The target is a ParE-like toxin domain from Bacillales, a member of the type II bacterial toxin-antitoxin systems. Its site combines a helical face, rich in lysine and arginine and with exposed aromatic rings, and a stretch of strand near the N-terminus. The binder is a helical minibinder of 76 residues.

Target sequence: MLRVDYLPPAEKYFKKLKDKQLKKKYFEAIREICSDPTVGDAKTGELAGIYSYDIYHQKTNYELAYRLTENDEGEIVVVMMAGTRENFYKELKRYMK

Starting binder sequence: MDVFELVRDAYRANESPEDAMEEVRDEIIRQLGDLSEDTVKDVFDDVLDEIGDEGDRALFAFATQLQFLILDRLSQ

Computed backbone of the complex, before any changes:
Amino acid sequence: MLRVDYLPPAEKYFKKLKDKQLKKKYFEAIREICSDPTVGDAKTGELAGIYSYDIYHQKTNYELAYRLTENDEGEIVVVMMAGTRENFYKELKRYMK
Amino acid sequence: MDVFELVRDAYRANESPEDAMEEVRDEIIRQLGDLSEDTVKDVFDDVLDEIGDEGDRALFAFATQLQFLILDRLSQ
């Protein structure tokens, strides 16, 4: 199981998330990603190097963006952002720069 | 039983919390006794809420990693 870290947008989203079932689905998805980081969809273009994972909940598709990095012990999953807003990928590009 | 305090104290007592991760996992399993995955998820939802807005992202990551290790242990 890979280690997990969170960027500030992701941590803030999960701390403010009131829907407990959606929160459980997000953490289950993150656990699955830490077991096999290739389960998400690899992005291309300006988002190259980022993966997304889709979560369907109450007829809405929620997204999770993550990337892999390395430290002294191996690969780490970095959870970058979560949500369903129109500006999700625009905000994500800011953290890539 | 106060799982939040156990997680927080273990995180603060160690120079490298990663080195303590497996021991803290085993201590939580021992104190909680006969666990279901739903119970673990509910307990850790409360732990994450208690970390709250005070913004210790490293403690948040430590707590979520502990939850995953416990759930993986239970799924064997």

At the start, the binder's third helix sets the acidic D42, D45 and D49 against the target's K20, K23 and K24. Its fourth helix lays F60, T64 and F68 across a surface that includes the target's Y6, F14, F27 and I30, and reaches the strand at V4.

All the structures and binding effects that follow come from computation, and none has been measured. Each step makes one or two mutations in the reference, meaning the best design so far, and is compared with it. Mutations are always in the binder.

## Step 1: D45E and F68W

With D45E and F68W together, the design is predicted to bind much more weakly. In the reference, D45 forms salt bridges with the target's K20 and K23, while F68 sits among the target's M1, F27, I30, R31 and C34. The variant cannot be placed reliably on the target, so there are no new contacts to read. Glutamate keeps the charge and adds length, whereas tryptophan adds a second ring that may not fit. Either could be responsible, and the starting design remains the reference.

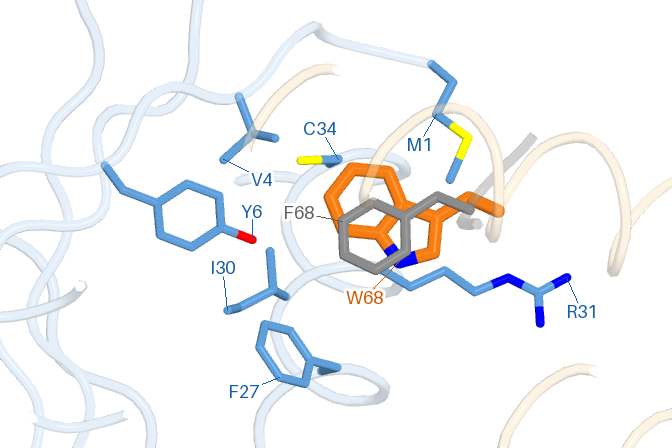
F68W beside target residues including M1, F27, I30, R31 and C34, with the old side chain in gray, the new one in orange and the target's residues in blue. The close-ups each come from a single predicted structure, whose polar contacts are dashed; the discussion ignores those that don't recur across predictions.

## Step 2: D56M and F68W

Here F68W is paired with D56M, and the modelled interaction gets far weaker. D56 lies in a binder loop and only grazes the target's E11 and K15. Once again no dependable binding geometry emerges. Tryptophan is common to both losses, which suggests that it is too bulky for position 68, although it is never tested alone. Both mutations are dropped.

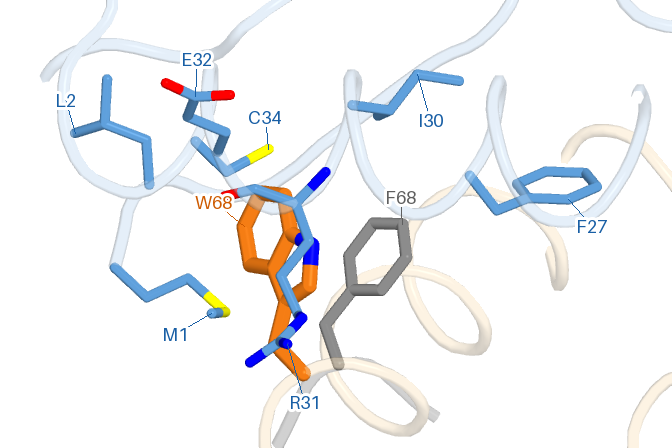
F68W, with the variant laid onto the earlier design's pose, near the target's M1, F27, I30, R31 and C34.

## Step 3: D45Q and I70V

D45Q and I70V leave predicted binding about the same. Glutamine gives up the salt bridges of D45, but it hydrogen bonds to the backbone of the target's K20 and lies along K20, K23 and K24. Position 70 stays clear of the target with either side chain. A negative charge at position 45 therefore seems dispensable when other contacts replace it. The reference does not change.

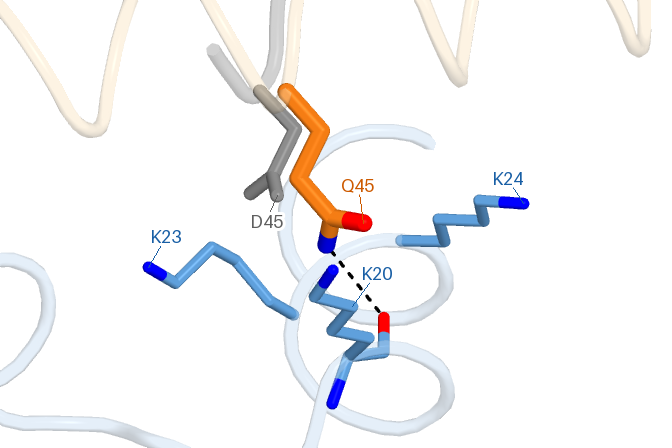
D45Q next to the target's K20, K23 and K24.

## Step 4: F68I

The single mutation F68I gives a design that is expected to be a weaker binder. Isoleucine still reaches the target's M1 and R31, but loses the ring's contacts with F27, I30 and C34. Nearby, the binder's D72 loses its salt bridge to the target's R31, and its Q65 loses a hydrogen bond to the backbone of the target's L2. A new salt bridge from the binder's E37 to R31 evidently does not make up the difference. In this setting the shorter, branched side chain seems to fill the space less well, and F68 stays.

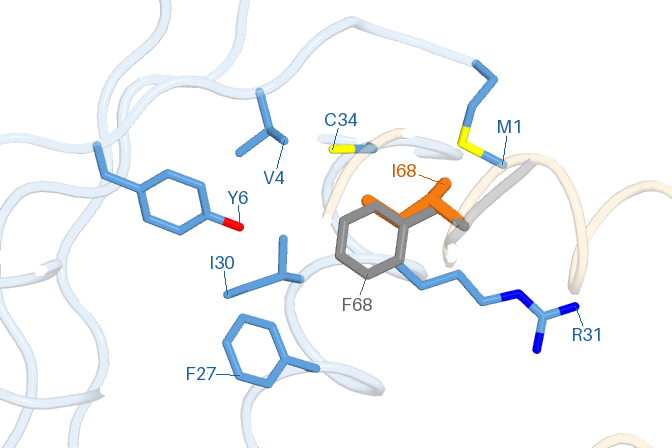
F68I among target residues including M1, F27, I30, R31 and C34.

## Step 5: L48K and S75E

The modelled interaction becomes much weaker with L48K and S75E. Lysine rests against the target's F27, as leucine did, and E75 gains a salt bridge with the target's R31 where serine made no lasting contact. The contacts alone do not explain the loss. One possibility is that lysine brings a positive charge into a greasy patch bordered by the target's own lysines, where it is costly to shield from water. The effects of the two mutations cannot be separated, and neither is kept.

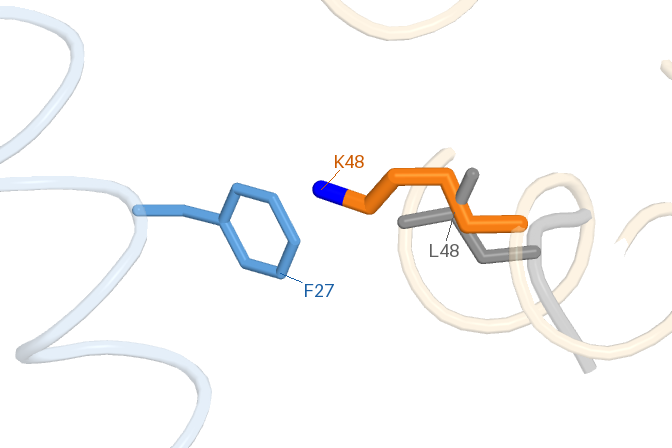
L48K against the target's F27.

## Step 6: F60E

F60E, on its own, is predicted to bind far more weakly. The phenylalanine in the fourth helix nestles among the target's Y6, E11, F14 and F27, and with glutamate in its place the model finds no trustworthy arrangement of the complex. The likely reason is that a carboxylate is poorly suited to a hollow lined with aromatic rings, especially with the acidic E11 at its edge. The reference keeps F60.

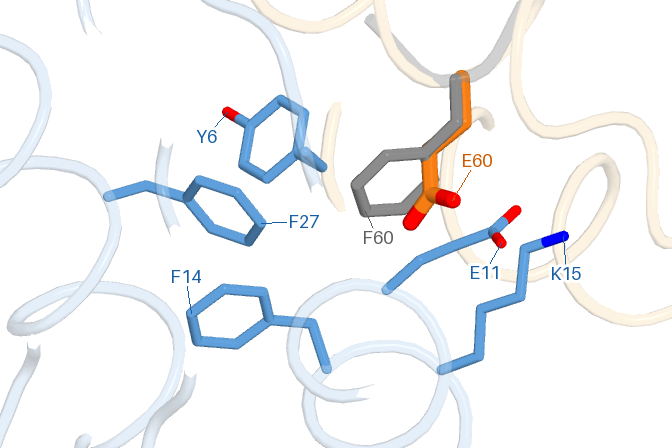
F60E, with the variant laid onto the earlier design's pose, near the target's Y6, E11, F14 and F27.

## Step 7: D45I

With D45I, the design is predicted to bind more tightly. The salt bridges to the target's K20 and K23 give way to nonpolar contact with K20, K23, K24 and F27, and the binder's neighboring D46 takes over the pairing with K20. Remember that lysine has a long hydrocarbon stem beneath its charged tip. Isoleucine can plausibly cover those stems and extend to F27, which the glutamine of step 3 did not reach, while the surrounding acids serve the tips. This design becomes the reference.

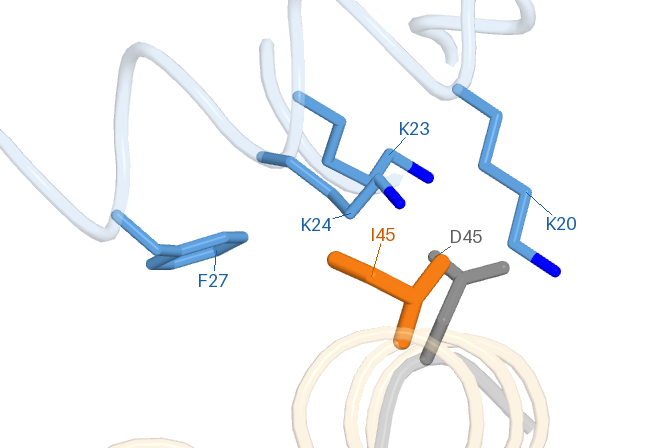
D45I alongside the target's K20, K23, K24 and F27.

## Step 8: D56N and Q65N

Adding D56N and Q65N makes the modelled interaction stronger. At position 65, the shorter amide keeps the hydrogen bond to the backbone of the target's V4 and the contact with R3, but gives up the bond to L2. The binder's M21 also comes into contact with R3. In the loop, D56 had no persistent partner in the reference, and N56 just brushes the target's E11.

These contacts offer no clear cause. Removing a negative charge near E11 may help, or asparagine may sit more comfortably against the strand. Both mutations enter the reference, without credit going to either alone.

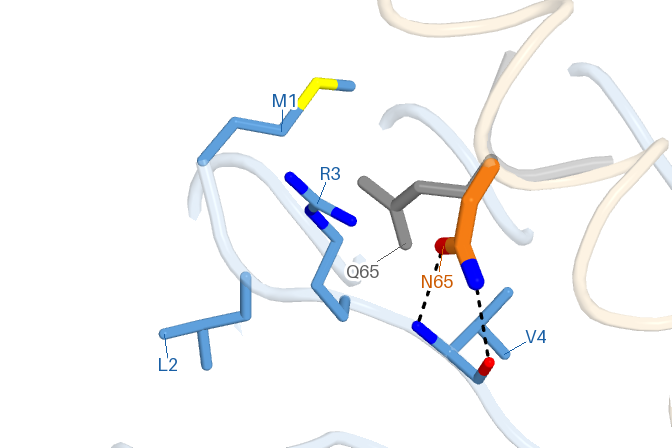
Q65N beside the target's M1, L2, R3 and V4.

## Step 9: L48F and G52L

The design carrying L48F and G52L is expected to be a stronger binder. Both positions lie in the third helix. F48 meets the target's F27 as leucine did, now with an aromatic face. Glycine at 52 scarcely reached the target's K15, whereas leucine leans on both F14 and K15. The binder's R57 gains a salt bridge with the target's E11, while a few contacts go, including that of the binder's F60 with E11.

The pair probably covers more of the target's hydrophobic surface, and leucine also favors a helix more than glycine does. Both mutations are carried forward in the new reference.

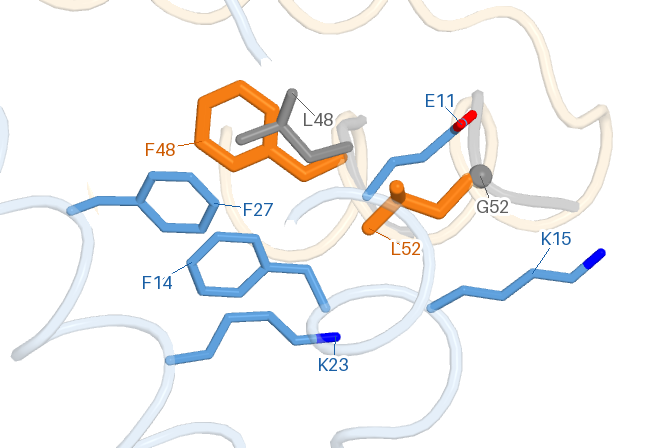
L48F and G52L facing target residues including F14, K15, K23 and F27.

## Step 10: P17M and F60L

P17M with F60L is predicted to bind more weakly. Leucine at 60 keeps contact with the target's Y6 but falls short of F14 and F27. Position 17 remains off the interface, though the binder's adjacent E18 now lies close to the target's E73, a like charge. The loss could come from the smaller side chain at 60, from replacing a proline in the second helix, or from both. The reference stays as it is.

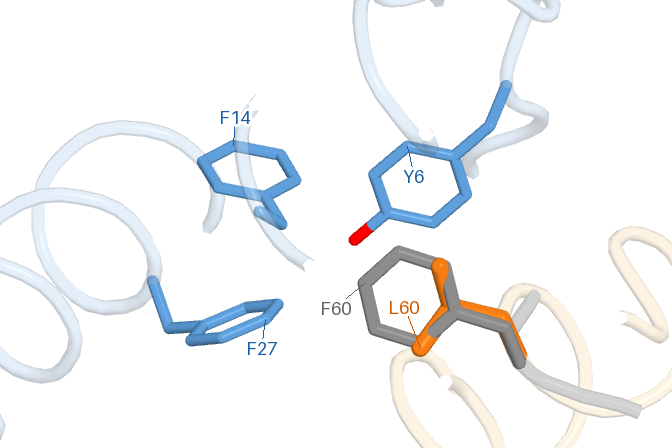
F60L with the target's Y6, F14 and F27.

## Step 11: I28V and I51V

Trimming two isoleucines, through I28V and I51V, makes no real difference to the modelled interaction. Neither position engages the target before or after. The salt bridge from the binder's E18 to the target's R3 disappears without an evident cost, suggesting that it contributes little. The valines are not adopted.

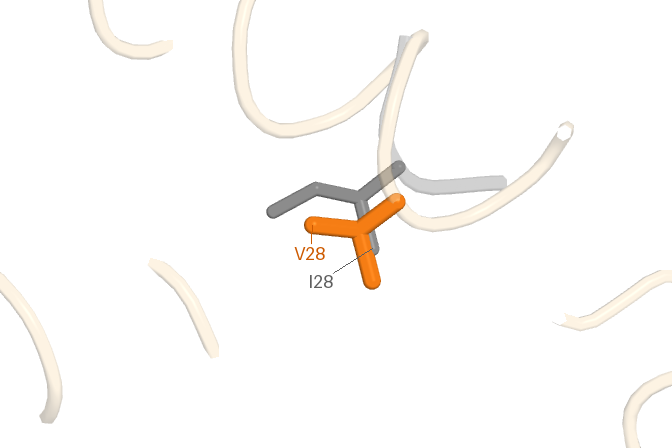
I28V in the binder, with no target residue near enough to be drawn.

## Step 12: D19N and D72Q

After D19N and D72Q, the design is expected to bind about as well as the reference. N19 removes a like-charge encounter with the target's E73. Q72 loses the salt bridge to the target's R31 and retains only a glancing contact with M1. A small benefit may cancel a small cost, or both charges may matter little at these edges of the site. Neither mutation is retained.

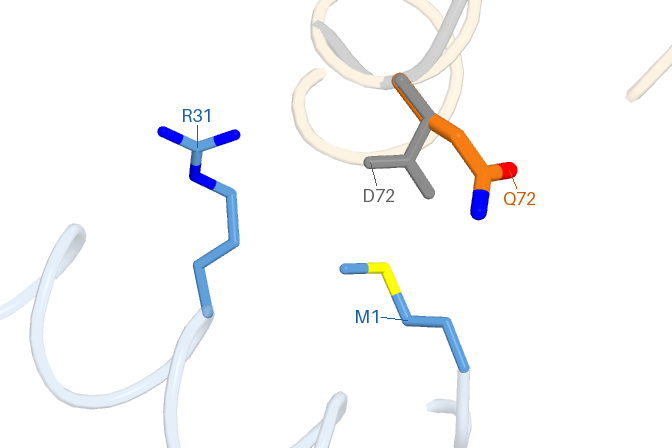
D72Q near the target's M1 and R31.

## Step 13: F68I

F68I is now made in the current reference, and predicted binding is essentially unchanged. Phenylalanine here contacts the target's M1, I30 and R31, while isoleucine contacts M1, R31 and C34. The binder's E37 again pairs with R31, and its R57 adds a backbone hydrogen bond with the target's E11.

Compare step 4, where this mutation lowered predicted affinity. F68 then also touched the target's F27, a contact it lacks in this reference, so there may be less to lose. The effect of a mutation depends on the design around it. With no gain, F68 remains.

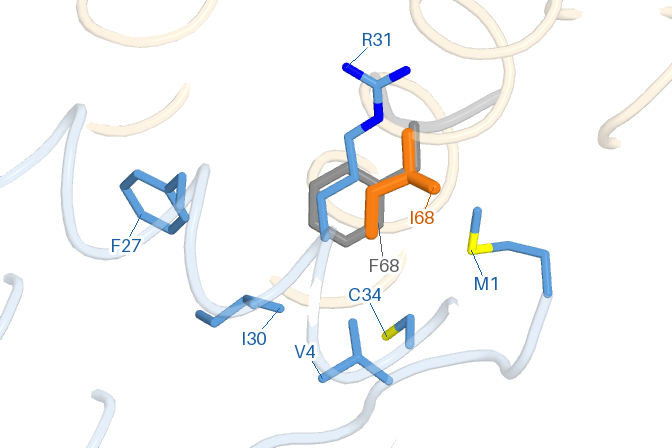
F68I near target residues including M1, I30, R31 and C34.

## Step 14: L52E

The modelled interaction gets weaker with L52E. Glutamate stays against the target's K15 and forms a salt bridge with K23, but it loses the contact with F14. New contacts from the binder's T64 and F68 to the target's F27 do not compensate. Because this mutation comes alone, it supports the inference that covering F14 with a nonpolar group is worth more here than another ion pair. L52 is kept.

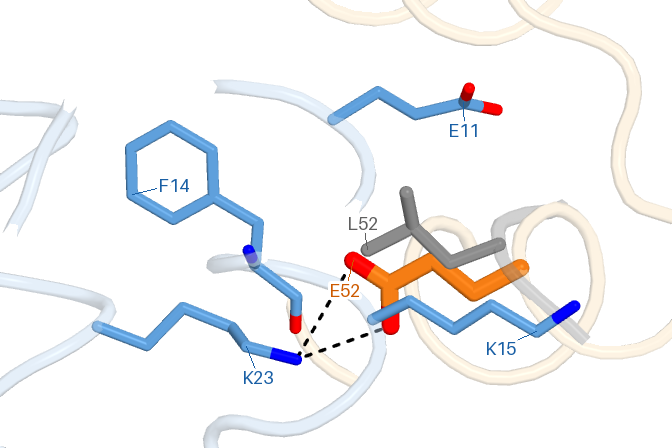
L52E with the target's E11, F14, K15 and K23.

## Step 15: L35K and F60L

Combining L35K with F60L yields a design predicted to bind about as tightly as the reference. L60 again touches only the target's Y6, and the binder's E18 again approaches the target's E73. Position 35, in a loop, makes no direct contact, but the binder's nearby D38 gains a salt bridge with the target's K24, and its K41 settles against that same residue.

Those gains may offset a cost at position 60, or P17M may have caused much of the loss in step 10. Leucine is thus tolerable at 60 in at least one setting. The reference is unchanged.

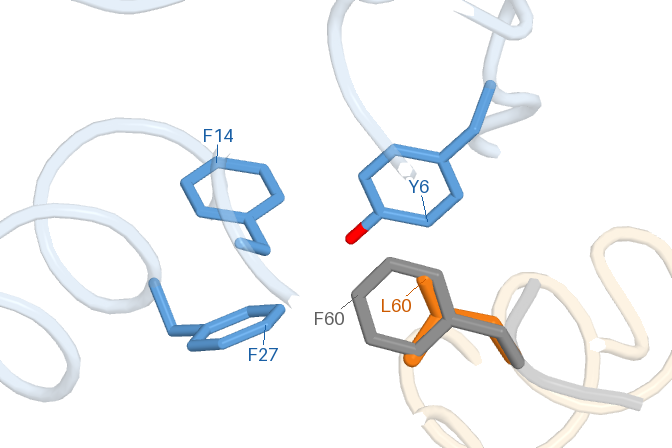
F60L beside the target's Y6, F14 and F27.

## Step 16: I45V and R57L

I45V and R57L together leave the modelled interaction at about the same strength. Valine still lies against the target's K20, K23 and K24, though it no longer reaches F27. Leucine at 57 keeps contact with the target's Y6, P8 and E11, but loses L7, the hydrogen bond to the Y6 backbone and the salt bridge with E11. The binder's E18 also parts from the target's R3. Since these losses cost so little, the nonpolar contact that remains may be what matters most at both positions. Neither mutation goes forward.

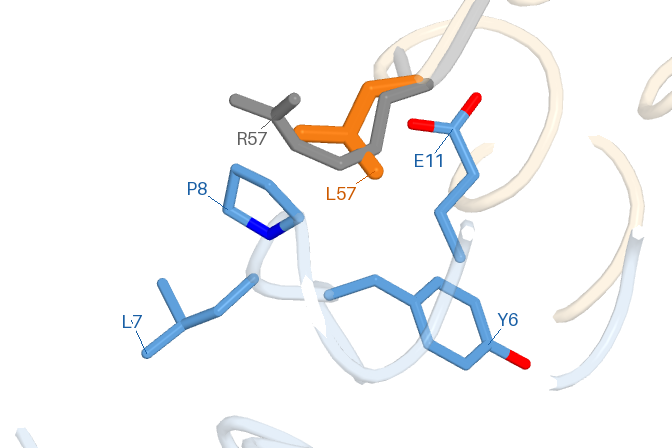
R57L against the target's Y6, L7, P8 and E11.

## Step 17: R8V

R8V has no appreciable effect on predicted binding. This position in the binder's first helix is away from the target with either residue, and the only new contact is between the binder's M21 and the target's R3. The reference keeps its arginine.

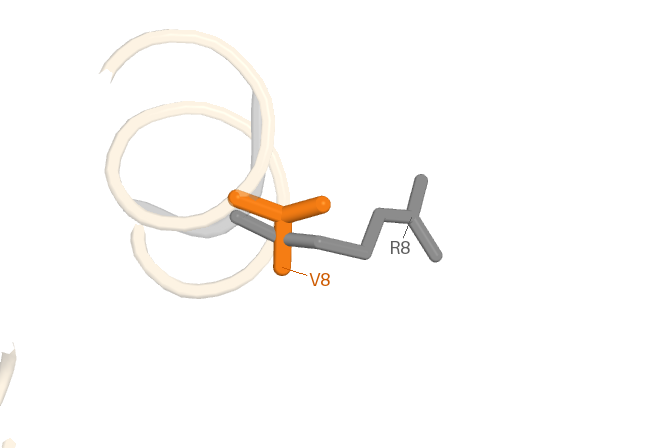
R8V in the binder, with no target residue close enough to appear.

## Step 18: E18F and T64A

With E18F and T64A, the design is expected to be a weaker binder. F18 exchanges the salt bridge to the target's R3 for side-chain contact and a backbone hydrogen bond with that residue. Alanine at 64 still touches the target's Y6, but loses threonine's hydrogen bond to it and the contact with V4. The binder's R57 and A61 no longer rest against Y6, although its F68 picks up the target's V4 and C34.

The E18 salt bridge vanished harmlessly in steps 11 and 16, so a looser hold on Y6 is the likelier explanation, though the mutations are not tested separately. Both are set aside.

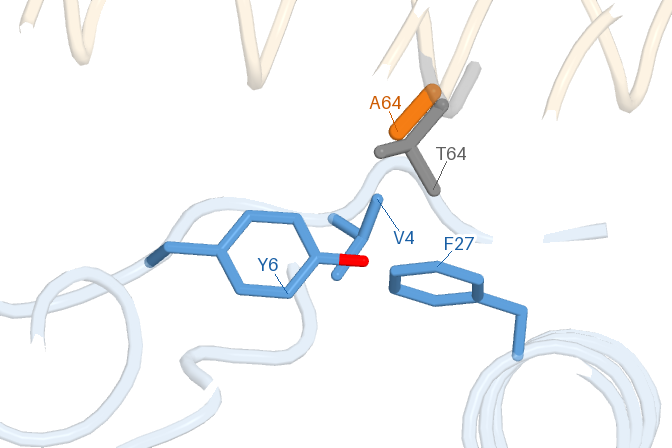
T64A beside the target's V4, Y6 and F27.

## The final design and its target

The best design is the reference established in step 9, carrying D45I, L48F, G52L, D56N and Q65N. It is predicted to bind much more tightly than the starting design, and its interface is modelled with confidence.

Final binder sequence: MDVFELVRDAYRANESPEDAMEEVRDEIIRQLGDLSEDTVKDVFIDVFDEILDEGNRALFAFATNLQFLILDRLSQ

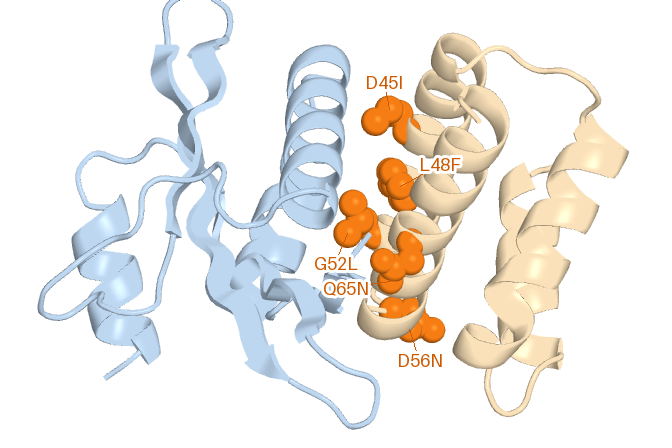
The whole final complex, with the target in pale blue, the binder in pale orange and the side chains that differ from the start as orange spheres.

The predictions favor a continuous nonpolar surface over the target's Y6, F14 and F27 and the stems of its lysines. On the binder's third helix, that means a branched hydrophobic residue at 45 and leucine at 52, with phenylalanine at 48 in the best combination. On the fourth, phenylalanine suits 60 and 68, although leucine and isoleucine, respectively, are tolerated in some settings. T64 appears useful for its hydrogen bond to the target's Y6, and a small amide at 65 can bond to the backbone of the target's V4.

Around this core, the favored design keeps the acidic D42, D46 and D49 opposite the target's K24, K20 and K23, while the salt bridges from binder positions 18, 57 and 72 seem less important. The predictions argue against glutamate at 52 or 60 and, less conclusively, against lysine at 48 and tryptophan at 68. They favor covering the target's aromatic rings with well-fitted nonpolar side chains and keeping charges at the rim.